# Fitting a nanobody to a papain-family protein from Zophobas morio

The surface in front of us is a patch of strands, bordered by loops and the end of a helix, where hydrophobic and charged side chains lie close together. It belongs to our target, the peptidase C1A papain C-terminal domain-containing protein from Zophobas morio, and a 120-residue nanobody covers it. All structures and outcomes here come from computation, not experiment.

Target sequence: MLFDTNNETSQSVTKINGVYDLLSGDENSLAKAVANNGPVSVGIDATDQLQFYNGGVLYDSTCNDRDLNHGVLVVGYGSEDGYDYWIVKNSWGPQWGESDFYRPIRNHGNNCGIATAASYPSS

Starting nanobody: QVQLQESGGGLVQAGGSLRLSCAASGSTSNIVLMDWDRQAPGKQRELVATIVNGKPPYYADSVKGRFTISRDNAKNTVYLQMNSLKPEDTAVYYCNALEMDSGGKMHSYWGQGTQVTVSS

In silico complex, binder last:
């Protein structure tokens, strides 16, 4: 067992050097962290499909969930037309995406590895 | 219909301090998040700090411990207190606000930027 899941309390979260280690790839764990602790820094596999993103809920069919190459900030999550999504702040400027935000699909196979290496500062 | 105006930039020597302000005007009641980005000449734009109501702020590692973001809801203003400034903090600093209305629609607004120059 990677983590002790016999008790579904806070014991599934390991704190290291003031940073919580979330369960890798677990989007429900990431959603709880964002809701409870505020913005969460994550890595993603940023692709050309992301570079040309111009709005809406994004499903990137070309990325993988392991080879992370870009850091972004998850600030929230929601649902639209039956699709779950993350609300993510990027750093490519106001002309990109939804004015430097984008909404990657959520709960659809950890798309682009958004939950793979999530971390956030403890307070 | 939110307008953002940054101010407080300028020239300062290394080790000095500046306080940036971002005043929001217009229909500001649905702003859920405000942040500061910066961009130095020839470099990629960088997220500096983010504030969400009721949550601890986020800071980039490069500024953690030196910069503090805060919000005055009565003035619809967010601040960035920048202490122990270094030449690598030289950039145009941009304010951003994310609005979510009651229907769940998102709009993001940007200021025009304020220049910060840190001399060695």
């Amino acid at each position: 067992m990677l983590f002790d899941t016999n008790n579904e309390t806070s014991q599934s979260v390991t704190k290291i050097n003031g940073v919580y280690d979330l369960l890798s790839g677990d989007e429900n764990s990431l959603a709880k962290a964002v809701a409870n602790n505020g913005p969460v820094s994550v890595g993603i596999d940023a692709t050309d499909q992301l570079q040309f993103y111009n709005g809406g809920v994004l499903y990137d069919s070309t990325c993988n969930d392991r080879d992370l190459n870009h850091g972004v900030l998850v600030v929230g999550y929601g649902s639209e037309d039956g699709y779950d999504y993350w609300i993510v702040k990027n750093s490519w400027g106001p002309q990109w995406g939804e004015s430097d935000f984008y909404r990657p699909i959520r709960n659809h196979g950890n798309n682009c590895g958004i939950a793979t290496a999530a971390s956030y500062p403890s307070s | 219909q939110v307008q953002l105006q940054e101010s407080g930039g300028g020239l300062v020597q290394a080790g000095g301090s500046l306080r940036l302000s971002c005043a929001a005007s217009g229909s500001t009641s649905n702003i859920v998040l405000m942040d500061w980005d910066r961009q130095a000449p020839g470099k990629q734009r960088e997220l500096v700090a983010t504030i969400v109501n009721g949550k601890p702020p986020y800071y980039a590692d490069s500024v953690k411990g030196r910069f503090t973001i805060s919000r005055d809801n009565a003035k619809n203003t967010v601040y960035l207190q920048m202490n122990s400034l270094k030449p690598e903090d030289t950039a145009v600093y941009y304010c951003n606000a994310l609005e979510m209305d009651s229907g769940g629609k998102m709009h993001s607004y940007w200021g025009q930027g304020t220049q910060v120059t840190v001399s060695s």

We number each chain sequentially, without an antibody scheme. Replacements are always in the binder, and each variant builds on the best design so far.

## Ser108→Ala

Our prediction for Ser108→Ala is a large loss of affinity. This CDR3 serine hydrogen-bonds to the backbone of target Ser99 and rests against target Ser99 and Phe101. With alanine, no reliable pose emerges, perhaps because the hydroxyl is gone. We keep the starting design.

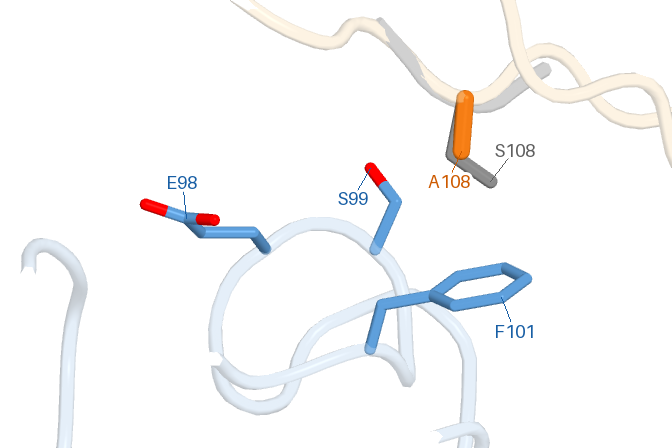
Ser108→Ala, with the old side chain gray, the new one orange, and target Glu98, Ser99 and Phe101 blue. Dashes in these pictures mark polar contacts in a single prediction; a bond that most other predictions lack is treated as absent in the text.

## Asp35→Asn and Ser108→Ala

Versus the starting design, Asp35→Asn with Ser108→Ala is predicted to bind far more strongly. In CDR1, Asp35 only grazes target Lys89 and Phe101, whereas Asn35 settles against that lysine. Ala108 still touches target Phe101.

Since alanine alone fares badly, Asn35 makes the difference here. You might expect an acid to suit lysine, but burying a poorly paired charge may cost more than burying a neutral amide. Both replacements carry forward.

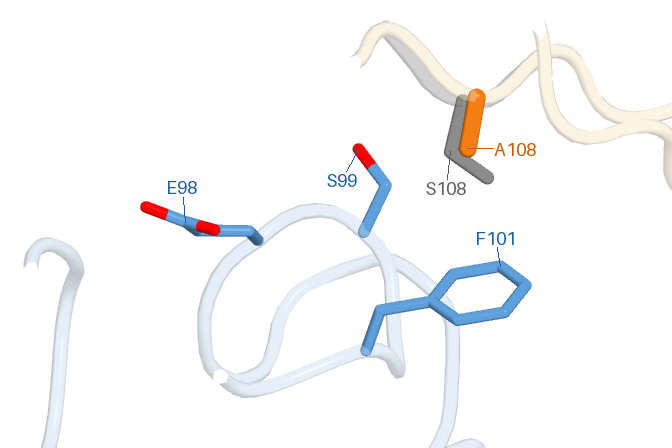
Ser108→Ala beside target Glu98, Ser99 and Phe101.

## Pro56→His and Ala108→His

Pro56→His with Ala108→His gives a far worse predicted binder than the best design so far. Pro56, in CDR2, skims target Asn37 and Pro39, and Ala108 meets target Phe101. The variant cannot be placed with confidence. Either ring might crowd the interface, and we keep neither.

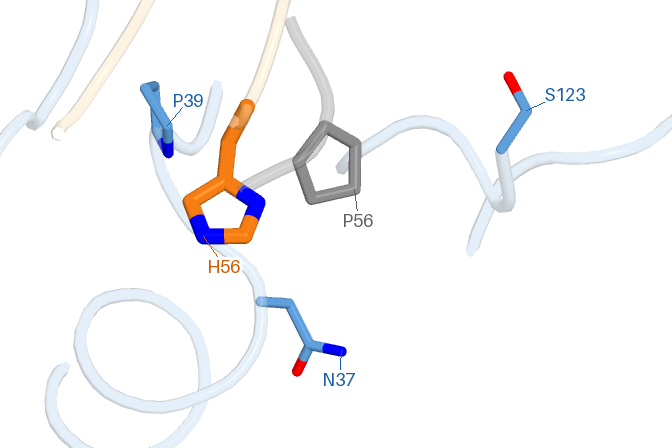
Pro56→His, overlaid on the earlier pose, near target Asn37 and Pro39.

## Thr50→Trp and Asn96→Tyr

We class Thr50→Trp with Asn96→Tyr as sharply reducing predicted affinity. Thr50 in CDR2 lies against target Leu73, while Asn96 in CDR3 hardly reaches target Lys89 and Phe101. With both aromatics there is no dependable pose, possibly for lack of room.

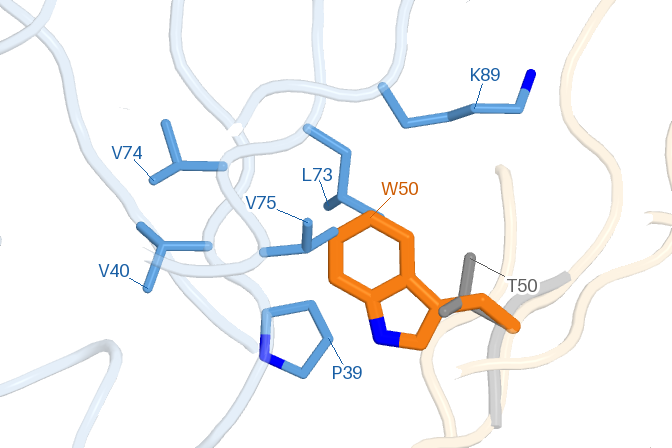
Thr50→Trp, overlaid on the earlier pose, near target Leu73, Val75 and Lys89.

## Asn35→Asp and His107→Ser

Against the best design so far, Asn35→Asp with His107→Ser is expected to bind much more weakly. Asn35 leans on target Lys89, whereas His107 in CDR3 has no lasting contact. The pose becomes uncertain, as it did when Asp35 last accompanied Ala108, so we suspect the restored charge, though this pair cannot isolate it.

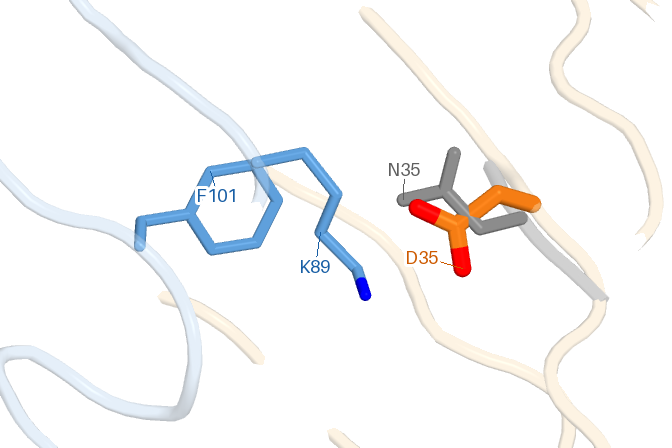
Asn35→Asp beside target Lys89 and Phe101.

## Leu98→Phe

For this target, Leu98→Phe makes a far worse modelled binder. This CDR3 leucine sits against target Phe101. Phenylalanine keeps that contact and adds target Ile87, so the contacts alone do not explain the loss. Leucine's shape may simply fit better, and it stays.

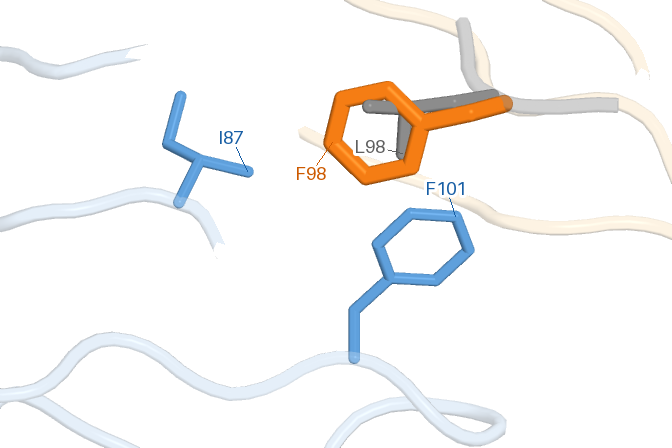
Leu98→Phe beside target Ile87 and Phe101.

## Lys55→Asn

The prediction for Lys55→Asn is a steep drop in affinity. From CDR2, lysine hydrogen-bonds to the backbone of target Ala35 and Asn36, at the helix end, and lies along target Gly38. Asparagine yields no trustworthy pose, plausibly because it is too short to reach that backbone.

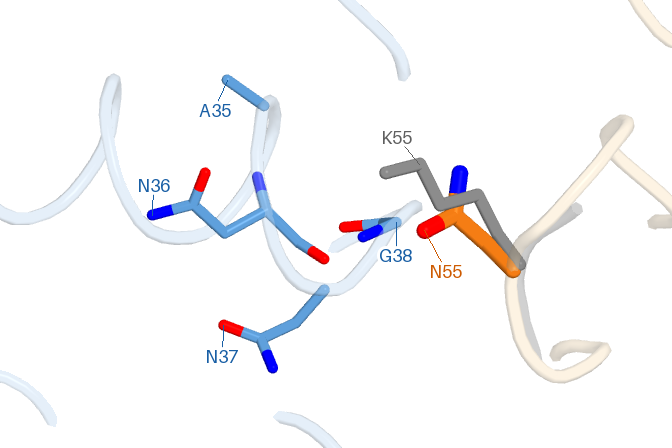
Lys55→Asn, overlaid on the earlier pose, near target Ala35 through Gly38.

## Met100→Ile

Versus the best design so far, Met100→Ile is predicted to be the stronger binder. This CDR3 methionine merely brushes target Ile87, while isoleucine nestles against target Leu2. Its branched, less flexible side chain may make a steadier hydrophobic contact. We carry Ile100 forward.

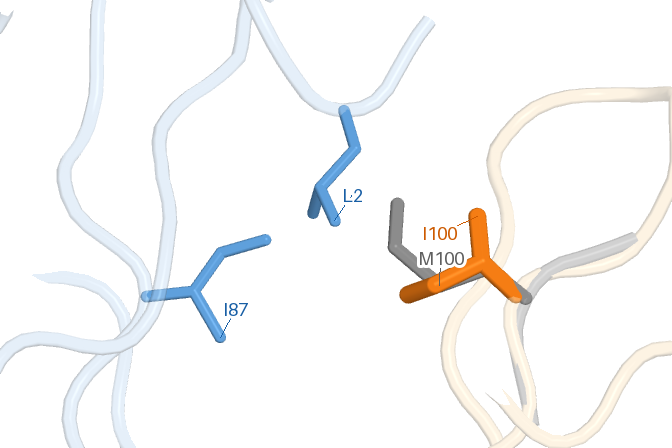
Met100→Ile beside target Leu2 and Ile87.

## Leu98→Gln and Met106→Arg

Leu98→Gln with Met106→Arg is computed to bind the target far worse. Gln98 still meets target Phe101, but brings a polar group to its ring. Met106, also in CDR3, touches target Ile87 and Arg103; arginine keeps only Ile87, perhaps repelled by the like charge. The pose shifts, and binder Lys55 loses its hydrogen bond to target Asn36. Either replacement could be responsible.

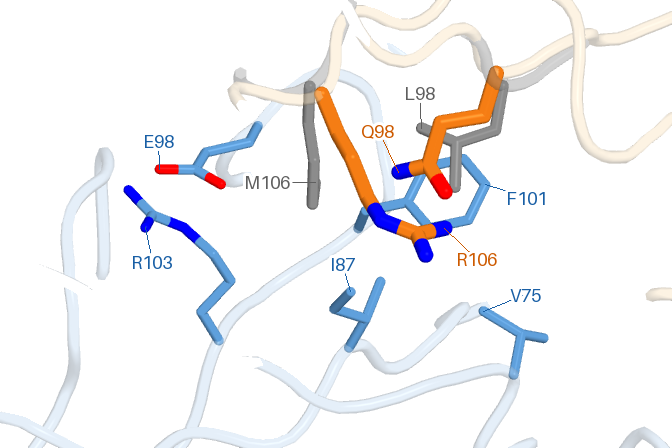
Leu98→Gln and Met106→Arg near target Ile87, Phe101 and Arg103.

## Asn35→Met and Leu98→Asn

We mark Asn35→Met with Leu98→Asn as greatly lowering predicted affinity. Beforehand, an amide faces target Lys89 and a hydrocarbon faces target Phe101. The pair reverses that matching of polarity, which may be why no convincing pose appears.

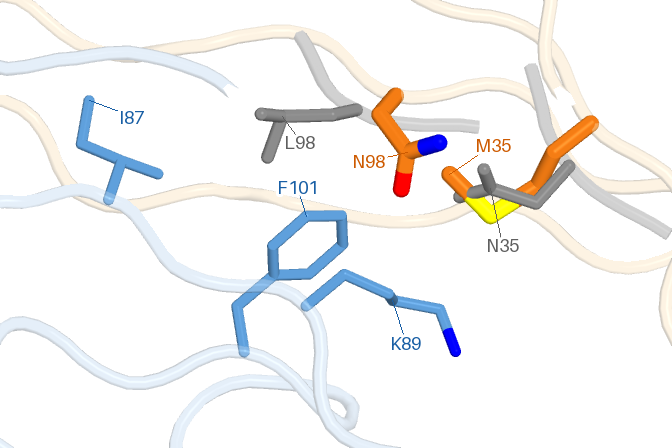
Asn35→Met and Leu98→Asn near target Ile87, Lys89 and Phe101.

## Thr50→His and Ala108→Thr

Next to the best design so far, Thr50→His with Ala108→Thr is predicted to bind much more weakly. The original small side chains fit against target Leu73 and Phe101, respectively. Enlarging both leaves the pose unresolved, and crowding at either site is possible.

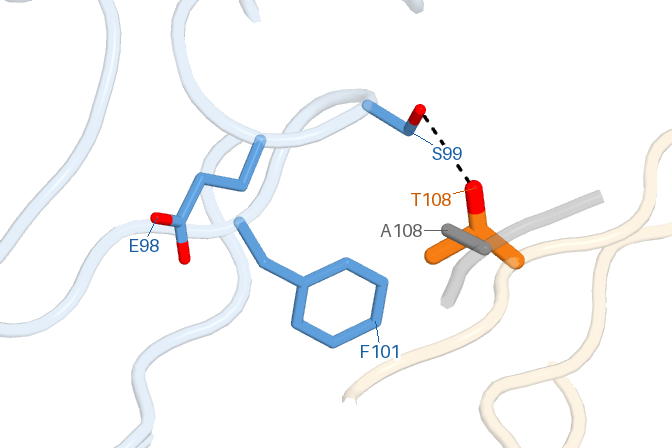
Ala108→Thr beside target Glu98, Ser99 and Phe101.

## Lys55→Asp and Leu98→Tyr

Lys55→Asp with Leu98→Tyr makes a far poorer modelled binder. Lys55 donates hydrogen bonds to the target's helix end, and Leu98 adjoins target Phe101. We have no reliable new pose, but the result echoes the earlier losses from shortening position 55 and putting a ring at 98.

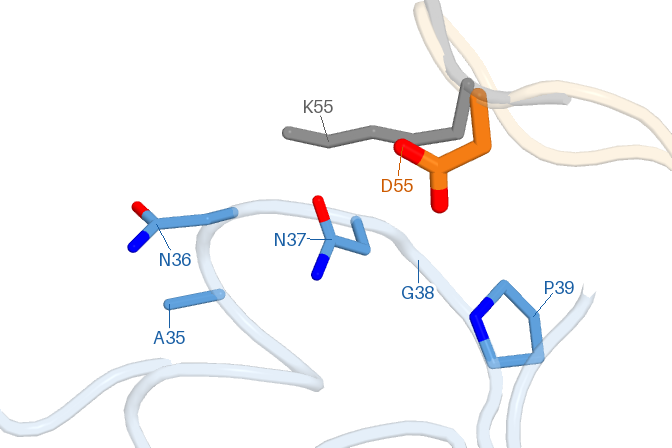
Lys55→Asp, overlaid on the earlier pose, near target Ala35 through Pro39.

## Pro56→Asn and His107→Ala

Our prediction for Pro56→Asn with His107→Ala is enhanced affinity. Where proline scarcely meets target Asn37, Asn56 hydrogen-bonds to it, including backbone to backbone. Position 107 still has no steady contact, and binder Lys55 gives up its bond to target Asn36.

Asparagine offers an amide and a backbone NH that proline lacks, making it the likelier contributor, although it is never tested alone. Both replacements carry forward.

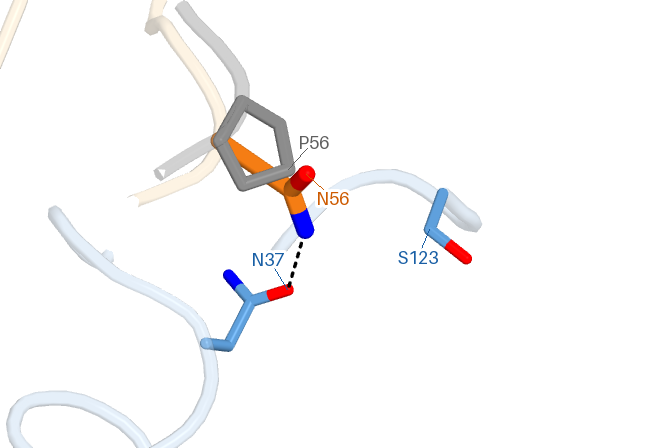
Pro56→Asn beside target Asn37 and Ser123.

## Leu33→Ile and Ala108→Thr

Compared with the best design so far, Leu33→Ile with Ala108→Thr is expected to be the far weaker binder. In CDR1, position 33 keeps target Val75 but trades target Phe101 for Phe3. Thr108 retains target Phe101 and adds packing and a hydrogen bond with target Ser99. Losing leucine's contact with the ring, or adding bulk at 108, may outweigh that bond.

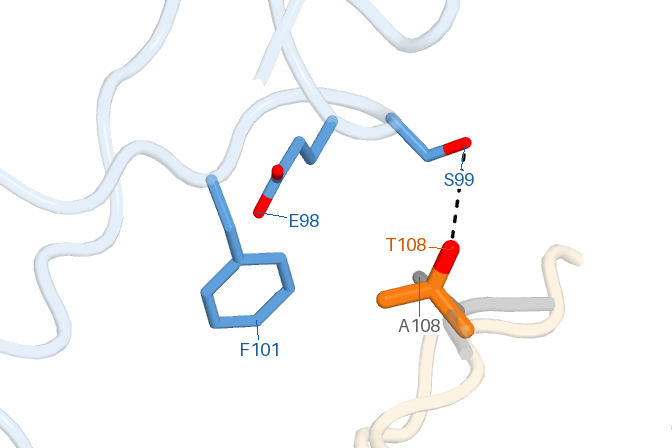
Ala108→Thr near target Glu98, Ser99 and Phe101.

## Lys55→Gln and Met106→Gln

Lys55→Gln with Met106→Gln is predicted to bind about as well as the best design so far. Gln55 preserves the hydrogen bond to target Ala35 and the contact with Gly38, adds a bond to the backbone of target Val34, and touches target Phe3 in place of Asn37. Gln106, like methionine, meets target Ile87 and Arg103. Glutamine seems long enough for both roles, but without a gain we keep neither.

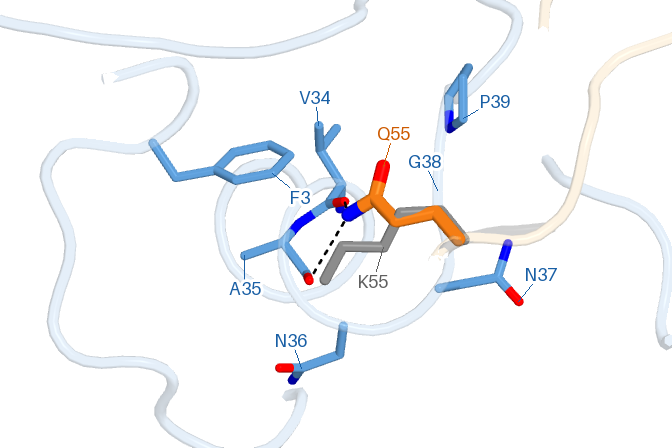
Lys55→Gln near target Phe3, Val34, Ala35 and Gly38.

## Tyr58→Gly and Leu98→Tyr

For Tyr58→Gly with Leu98→Tyr, computed affinity falls a long way. Tyr58 in CDR2 covers target Leu73, and Leu98 meets target Phe101. No credible pose remains; removing one side chain and enlarging the other could each contribute.

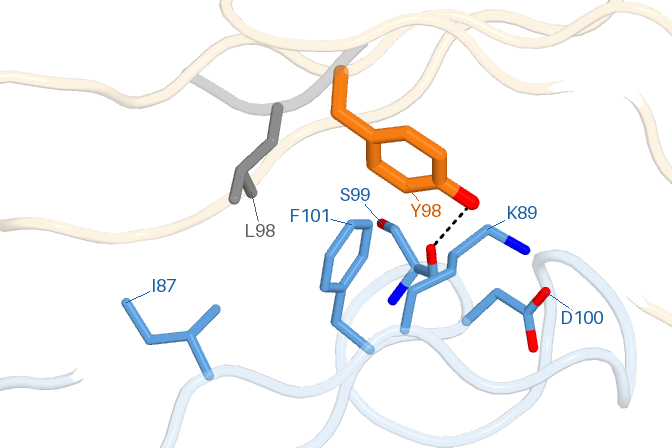
Leu98→Tyr near target Ile87, Lys89 and Phe101.

## What this target wants

The best design overall carries Asp35→Asn, Pro56→Asn, Met100→Ile, His107→Ala and Ser108→Ala. Its interface is confidently modelled, and it is predicted to bind far better than the start.

Its sequence: QVQLQESGGGLVQAGGSLRLSCAASGSTSNIVLMNWDRQAPGKQRELVATIVNGKNPYYADSVKGRFTISRDNAKNTVYLQMNSLKPEDTAVYYCNALEIDSGGKMAAYWGQGTQVTVSS

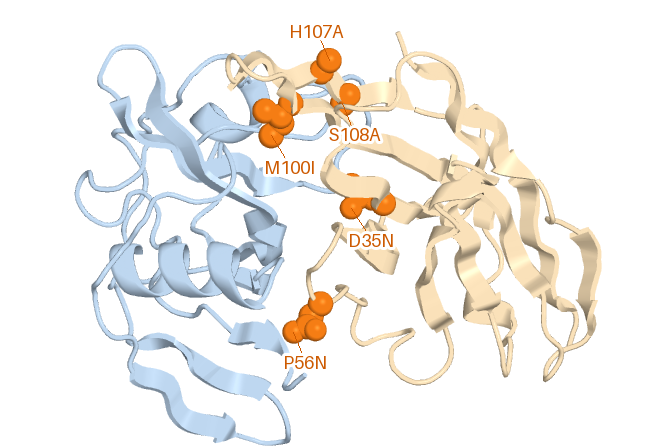
The final complex, with the target pale blue, the binder pale orange and the replaced side chains as orange spheres.

The predictions favor closely fitting hydrophobic side chains: binder Leu33, Leu98 and a small Ala108 around target Phe101, and binder Ile100 against target Leu2 and Phe3. Binder Leu47, Thr50 and Tyr58 cover target Leu73.

Beside target Lys89, they favor neutral Asn35 on the binder. Framework Asp37 supplies the salt bridge to that lysine and Trp110 rests on it, though neither is varied here. At the target's helix end, they favor a long hydrogen-bond donor at binder position 55 and probably asparagine at 56. Binder position 106 appears suited to a long, uncharged side chain.

They argue against aspartate at binder position 35, a short side chain at 55 and a ring at 98. Less certainly, since those replacements come in pairs, they also disfavor polarity at 98, arginine at 106 and extra bulk at 50 or 108.